# Substitutions in a nanobody against a viral putative peptidase

The target is a putative peptidase from a viral metagenome.

Target sequence: MSLKREEFACKGKDCCGGQVILDSIFFAMLSRARVMADVPFVINSGYRCPKHNFKEGSTSLNHVSGRAADIKAEDNYTRGRILFGLYRTGFTRVGISKEKGFIHCDTMDEMESCWLY

Starting nanobody, numbered sequentially along the chain: EVQLVESGGGLVQAGGSLRLSCVASGITLSDYYNAWYRQPPGNERDWVATIALDQTAYADSVKGRFTVSRDNAKNTLYLQMNSLEPEDTATYYCWDNKAQIWGQGTLVTVSS

Structure prediction before any mutation:
Amino acid sequence: MSLKREEFACKGKDCCGGQVILDSIFFAMLSRARVMADVPFVINSGYRCPKHNFKEGSTSLNHVSGRAADIKAEDNYTRGRILFGLYRTGFTRVGISKEKGFIHCDTMDEMESCWLY
Amino acid sequence: EVQLVESGGGLVQAGGSLRLSCVASGITLSDYYNAWYRQPPGNERDWVATIALDQTAYADSVKGRFTVSRDNAKNTLYLQMNSLEPEDTATYYCWDNKAQIWGQGTLVTVSS
């Protein structure tokens, strides 16, 4: 299960028609993280075009920059494996939503952080 | 002082072409995200095209007709607009994500 660029395409309707902007360093890091985690990475959200990002109510630009992804994480085991993979490959910015069942990661040039939604 | 200055707007007949420029000063245009937006008369500002990491994305309404590009040596963002339609009439703005600033805008009017 190697990650493919198409899995990060914008999922909005009436915006960009499913286009993708994806930073190559971010993609390489996330691909390595997936190998380390040894569980499937289901990409709930990757690139968001500005129109879709605005409709989602987000003022954050990490998904618009192609340097972020939300990974499905609905159980404790999967969450633990994903977090292990992310940190082992050098991710320093991670957000966790238990309620919505995902882990966010990005390579934005911002303060290192782990946050809860 | 940080500025973005758009130019190249004007009056053009439907089917025509224009090239817009956006020159940045006080900042270096980012590899992260630069974009063109447009505001049609009486409407809200709407996204047109993005360039980031030498990748591009376009709103459905302009895909195949518009091309965004960047010349880092000239610190300039471009929008090539071909096959213009009356619905493309708007004030066009450039946006820099890093500085979170807009340009002043350049008016494009497309006549039938």

Each effect reported here rests on a computer's assessment of a predicted complex, so neither structures nor outcomes are measured.

## Round 1: Q to R at position 55

The nanobody's Q55, in CDR2, hydrogen-bonds to target R5 and the L22 backbone, and lies against I21 and L22. Arginine here is predicted to weaken binding greatly. No reliable pose emerges, perhaps because arginine cannot accept a hydrogen bond from R5 and shares its positive charge. The starting design remains the parent, the best design so far.

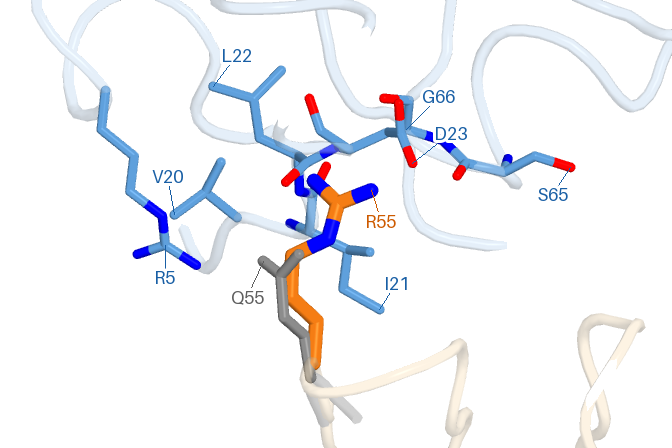
Q to R at position 55, overlaid on the parent's pose near R5, I21 and L22, with the old side chain gray, the new one orange and target residues blue. Each close-up shows one of several predicted models, with close polar atoms joined by dashes; a bond that most other predictions lack is treated as absent in the text.

## Round 2: Y to S at position 32

In CDR1, Y32 rests against target R67. With serine in its place, computed binding goes up, and this variant becomes the parent. S32 makes no lasting contact, so the contacts do not explain the gain, though the bulky ring may have been a poor fit.

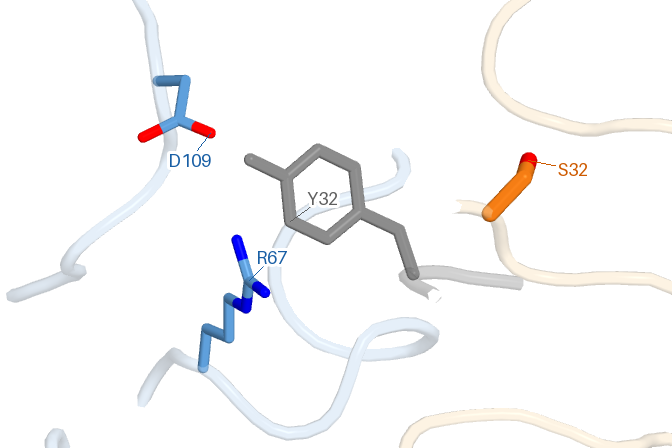
Y to S at position 32, with target R67 and D109.

## Round 3: A to P at position 52

A52 in CDR2 just grazes target I21. The calculation strongly disfavors proline and cannot place the variant with confidence. Proline restricts the backbone and removes its amide hydrogen, which could distort the loop.

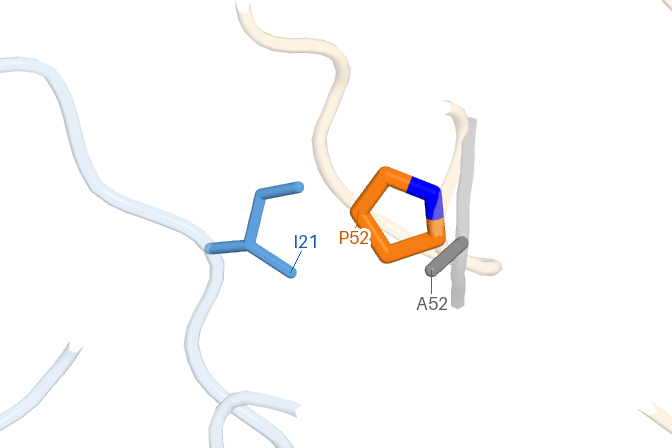
A to P at position 52, overlaid on the parent's pose beside target I21.

## Round 4: A to D at position 52, A to H at 57, Y to I at 58

A52 brushes target I21, A57 nestles against Q19, I21 and Y47, and the backbone of Y58 hydrogen-bonds to Q19. The three substitutions together are expected to hurt badly, leaving no dependable pose. Both alanines give way to larger, polar residues beside the hydrophobic I21, a plausible but unisolated cause.

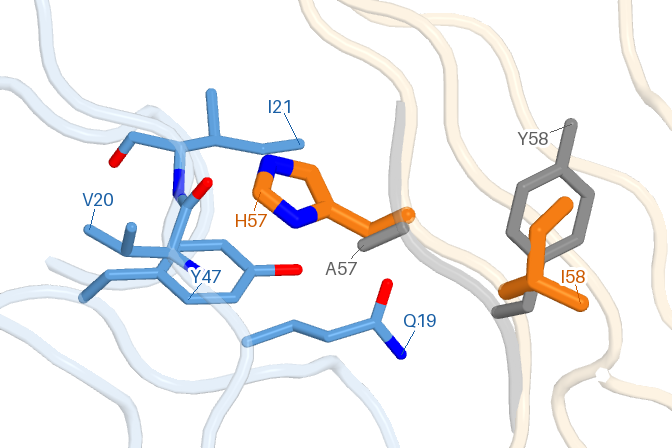
A to H at position 57 and Y to I at 58, overlaid on the parent's pose near target Q19, I21 and Y47.

## Round 5: A to P at position 57, Y to W at 58, N to S at 97

Here A57 and Y58, both touching target Q19, change along with N97, which meets target L61 from CDR3. Computed binding goes down.

P57 keeps Q19 and I21 but loses Y47, W58 retains the backbone bond and leans on Q19, and S97 hardly reaches L61. The nanobody's T50 also leaves I21, and its K63 loses a hydrogen bond to the C16 backbone. These scattered losses suggest a shifted fit.

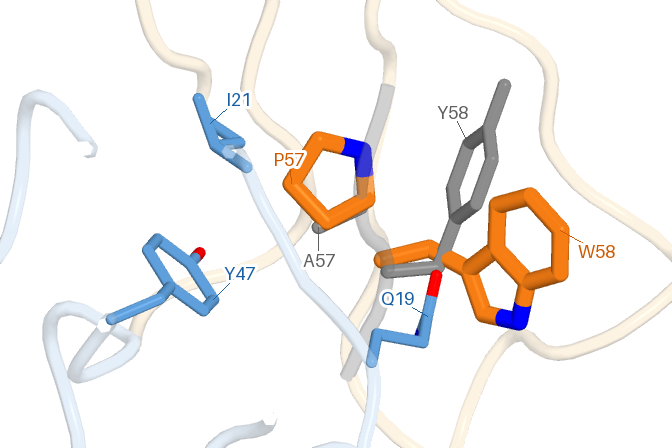
A to P at position 57 and Y to W at 58, with target Q19, I21 and Y47.

## Round 6: S to L at position 32, T to H at 50, L to Q at 53

S32 has no regular partner, while in CDR2, T50 touches target I21 and L53 touches D23. Predicted binding is essentially unchanged, so the parent stays.

L32 finds no partner either. H50 reaches target I21, Y47 and P50, hydrogen-bonding to Y47. Q53 meets I21, D23 and R67 and bonds to the S65 backbone, while the nanobody's Y33 gains L61. Burying polar groups costs them their water, which may offset the added contacts.

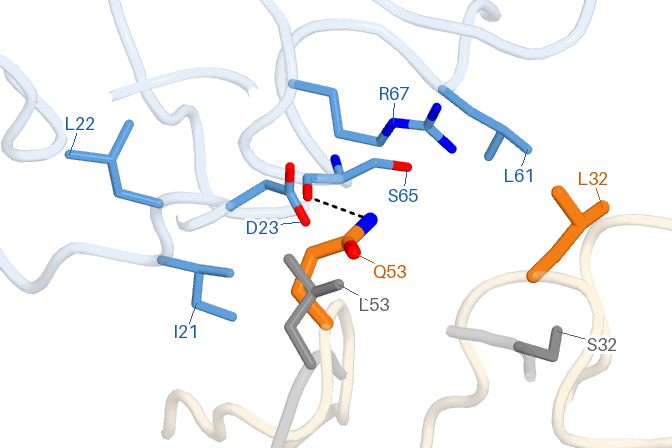
L to Q at position 53 and S to L at 32, with target I21, D23, S65 and R67.

## Round 7: T to D at position 50, Y to S at 58, N to E at 97

In the parent, T50 contacts target I21, Y58 bonds to Q19, and N97 contacts L61. This combination is predicted to weaken binding sharply, and its pose is uncertain. Two carboxylates beside hydrophobic side chains could be costly, although losing the ring at 58 may also matter.

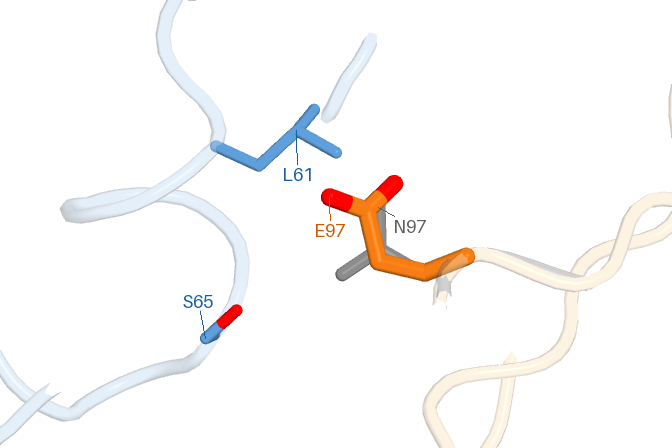
N to E at position 97, overlaid on the parent's pose near target L61 and S65.

## Round 8: L to Q at position 53

L53, which lies against target D23, now becomes glutamine on its own. Computed binding drops steeply, with no trustworthy pose. Round 6 tolerated the same substitution, so its effect apparently depends on the residues around it.

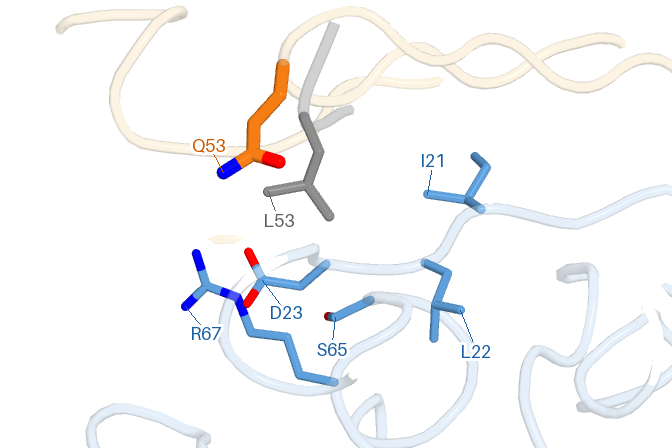
L to Q at position 53, overlaid on the parent's pose near target I21, D23 and R67.

## Round 9: Y to F at position 33, Q to S at 55, A to T at 59

Y33 sits against target V64, Q55 bonds to R5 and the L22 backbone, and A59 skims C15. The set is heavily disfavored by the calculation.

F33 touches V64 and S65, and T59 gains a hydrogen bond to target K51. However, S55 keeps only the I21 contact, and L53 parts from D23. The two missing bonds at 55 are a likely cause.

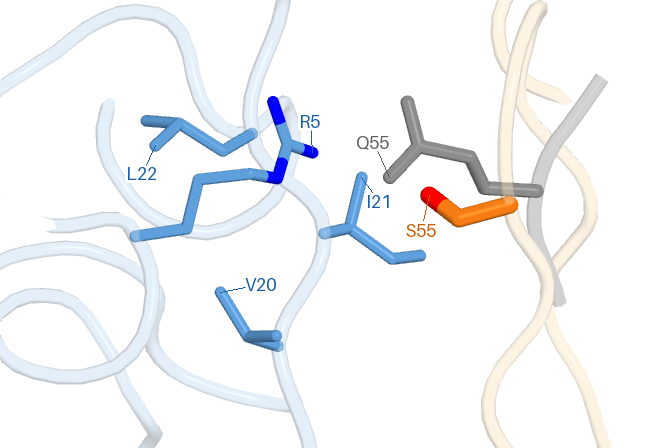
Q to S at position 55, with target R5, I21 and L22.

## Round 10: Q to S at position 55

Serine alone replaces Q55, the partner of target R5, I21 and L22. It is expected to hurt severely, and no convincing pose forms. This substitution could therefore account for round 9. Serine can hydrogen-bond, but is probably too short to bridge R5 and the L22 backbone.

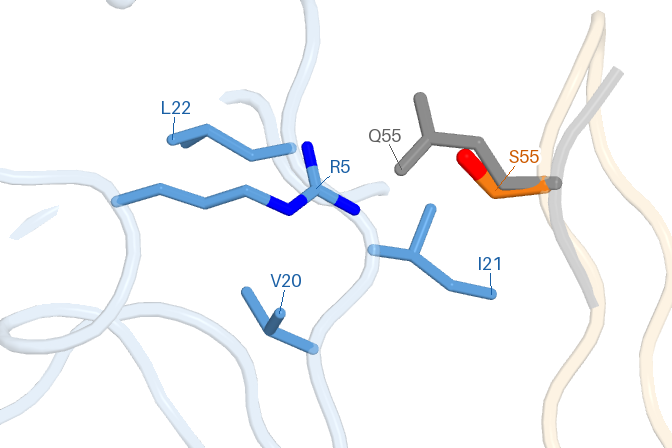
Q to S at position 55, overlaid on the parent's pose near target R5, I21 and L22.

## Round 11: A to F at position 52, Q to I at 55, Y to V at 58

Hydrophobic residues replace A52 beside target I21, Q55 at R5 and L22, and Y58 at Q19. Computed binding falls a long way, and the placement is unreliable. Isoleucine cannot make glutamine's side-chain hydrogen bonds, and phenylalanine may crowd I21, but their effects cannot be separated.

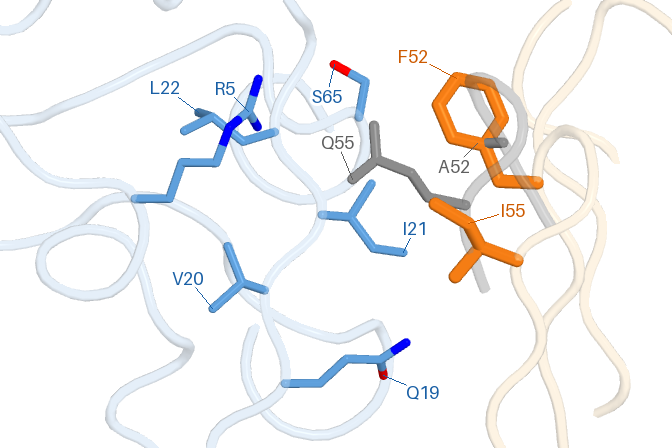
Q to I at position 55 and A to F at 52, with target R5, I21 and L22.

## Round 12: L to I at position 53, Y to R at 58, N to Q at 97

These positions touch target D23, Q19 and L61, respectively. The calculation disfavors the trio by a wide margin and settles on no clear pose. Two of the substitutions are chemically mild and the third adds a charge, but no contacts are available to identify the cause.

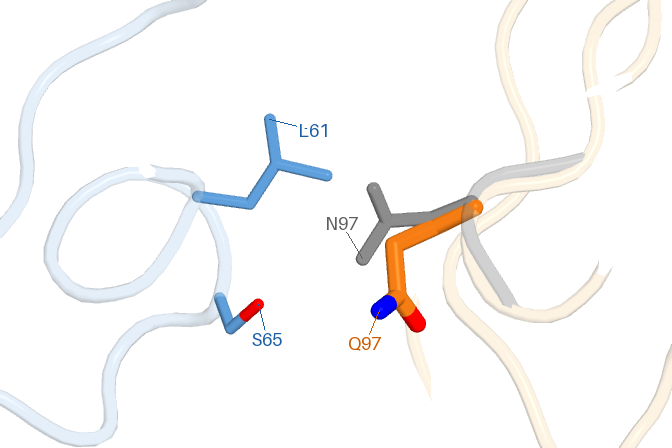
N to Q at position 97, overlaid on the parent's pose near target L61 and S65.

## Round 13: Y to F at position 58

Y58 bonds to target Q19 through its backbone. Removing its hydroxyl leaves computed binding about level, and the parent is retained. F58 makes the same bond, so the hydroxyl appears dispensable.

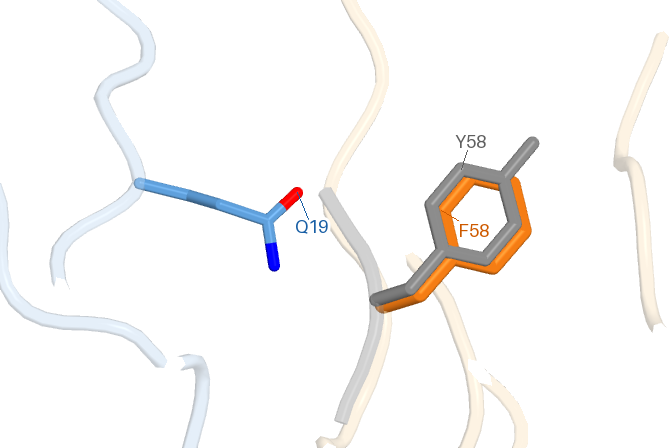
Y to F at position 58, with target Q19.

## Round 14: L to R at position 53

Arginine replaces the leucine that rests on target D23. It is predicted to weaken binding substantially, and no credible pose results. A salt bridge to D23 might seem available, but target R67 is also nearby and could repel the new charge.

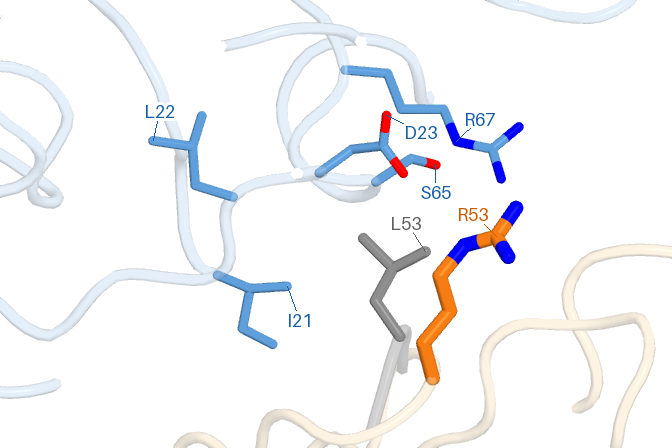
L to R at position 53, overlaid on the parent's pose near target D23 and R67.

## Round 15: L to D at position 53

The same leucine, still against target D23, becomes aspartate. This is expected to hurt, though less than arginine. The complex keeps a pose, but D53 sits close to D23, and repulsion between the two acids probably explains the loss.

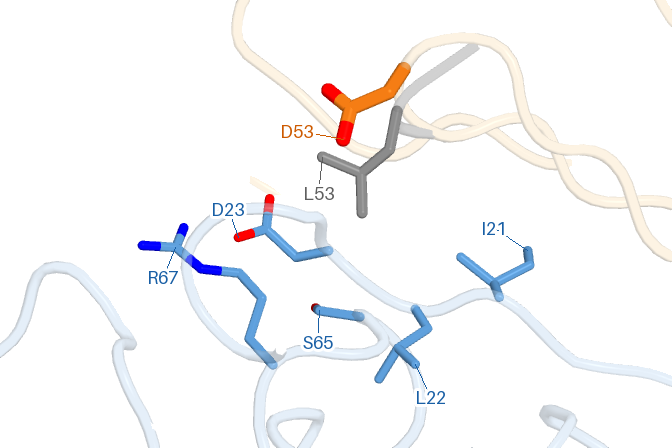
L to D at position 53, with target D23 and R67.

## Round 16: S to L at position 32, L to Q at 53, N to S at 97

S32 has no steady partner, L53 touches target D23, and N97 touches L61. Together these substitutions are predicted to strengthen binding, and all three pass into the new parent.

L32 lays its hydrocarbon side chain against target R67. Q53 has no persistent contact, and S97 only brushes L61. Elsewhere in the nanobody, Y33 gains S65 and Q100 gains L61. The smaller residue at 97 may let these neighbors settle closer, but no substitution can take sole credit: each has already appeared in a variant that brought no gain.

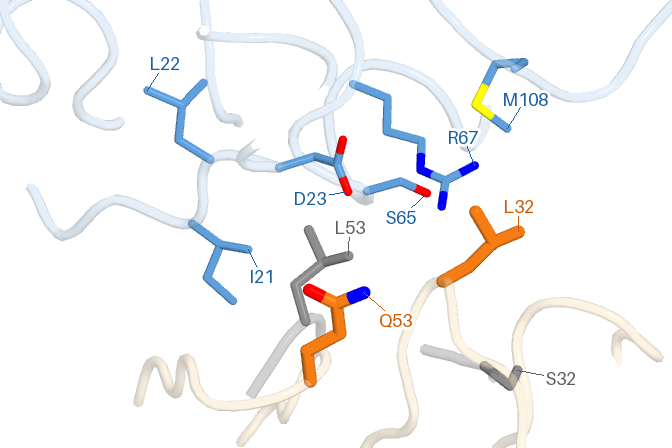
L to Q at position 53 and S to L at 32, with target D23, S65 and R67.

## Round 17: D to K at position 31, L to Y at 32, S to N at 97

In CDR1, D31 lightly touches target R67 and L32 rests on it, while S97 grazes L61. With these three replaced, computed binding goes down sharply.

K31 has no stable contact, Y32 merely skims target D109, and Q100 loses L61. New hydrogen bonds from N97 to target S65 and Q53 to D23 do not compensate. A positive charge near R67 and the return of the bulky tyrosine may both push CDR1 away.

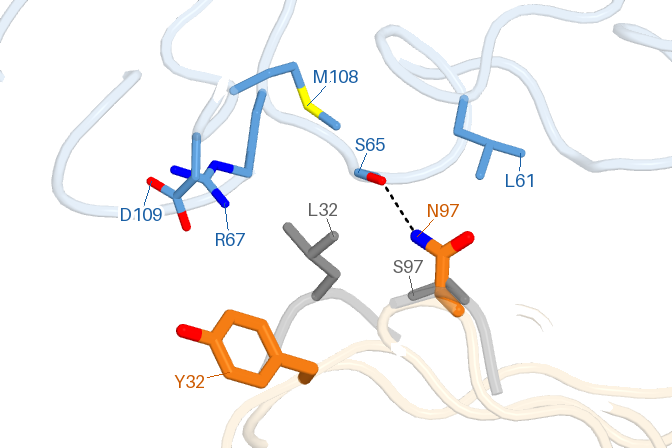
L to Y at position 32 and S to N at 97, with target L61, S65, R67 and D109.

## Round 18: T to H at position 50

T50 contacts target I21. Histidine is neither favored nor disfavored by the calculation and is not carried forward. As in round 6, H50 touches target I21, Y47 and P50 and hydrogen-bonds to Y47. Q53 also bonds to D23, but Q100 loses L61, so gains and losses may cancel.

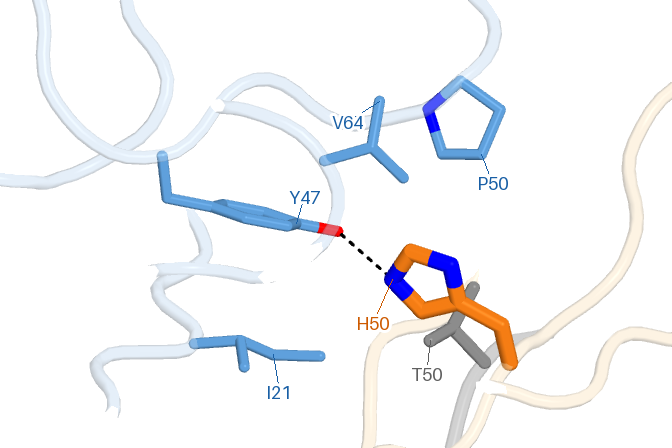
T to H at position 50, with target I21, Y47 and P50.

## Round 19: D to Y at position 31, Q to L at 55, A to D at 57

D31 brushes target R67, Q55 bonds to R5 and L22, and A57 fits against Q19, I21 and Y47. The combination is expected to hurt greatly and yields no secure pose. Leucine cannot supply the bonds at 55, and aspartate puts a charge in a partly hydrophobic niche; either could be responsible.

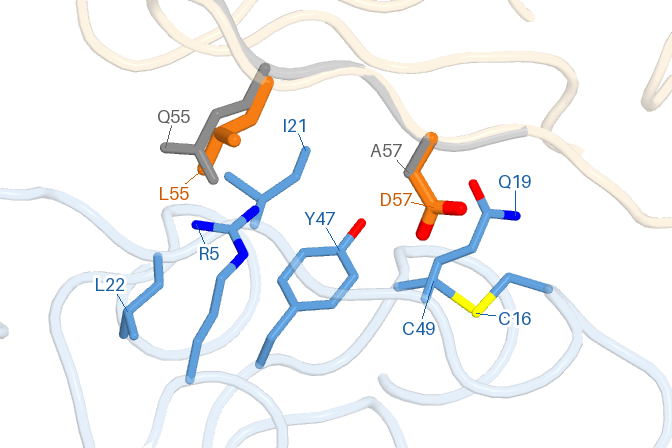
Q to L at position 55 and A to D at 57, overlaid on the parent's pose near target R5, Q19, I21 and Y47.

## The resulting design

The best design comes from round 16 and carries Y to L at position 32, L to Q at 53 and N to S at 97. Its interface is modelled with confidence, and its predicted binding is far stronger than the starting design's.

Final sequence: EVQLVESGGGLVQAGGSLRLSCVASGITLSDLYNAWYRQPPGNERDWVATIAQDQTAYADSVKGRFTVSRDNAKNTLYLQMNSLEPEDTATYYCWDSKAQIWGQGTLVTVSS

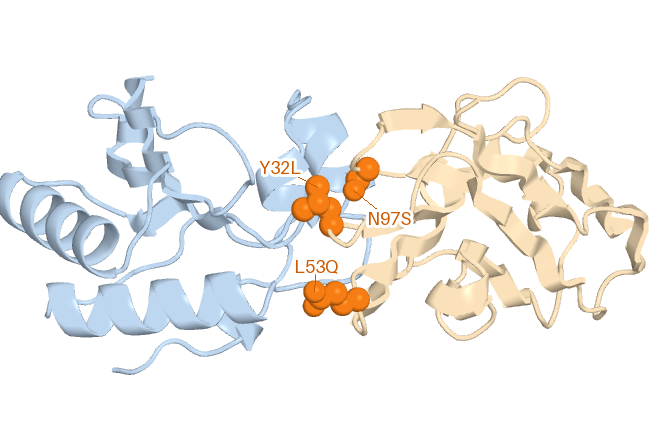
The whole final complex, with the target pale blue, the nanobody pale orange and the side chains that differ from the start as orange spheres.

## What this target wants from a binder

The predictions favor glutamine at nanobody position 55, with the reach and polarity to bond to both target R5 and the L22 backbone. Around target I21, they favor keeping small alanines at 52 and 57, though 57 changes only in combinations. Position 50 accepts threonine or histidine, and 58 holds its backbone bond to Q19 with an aromatic side chain.

The framework also carries the modelled interface, although these residues are never varied. W47 covers target C16, C49 and P50, while D60 and K63 hydrogen-bond to the target backbone from C15 to G17.

Toward target L61, V64, S65 and R67, the calculation prefers L32, Q53 and S97 as a set, with Y33 against V64 and S65 and Q100 against L61. It disfavors tyrosine at 32, proline at 52, either charge at 53 and every replacement tried for Q55. Extra hydrogen bonds alone do not reliably raise predicted binding, and a substitution disfavored by itself can still belong to a favored combination.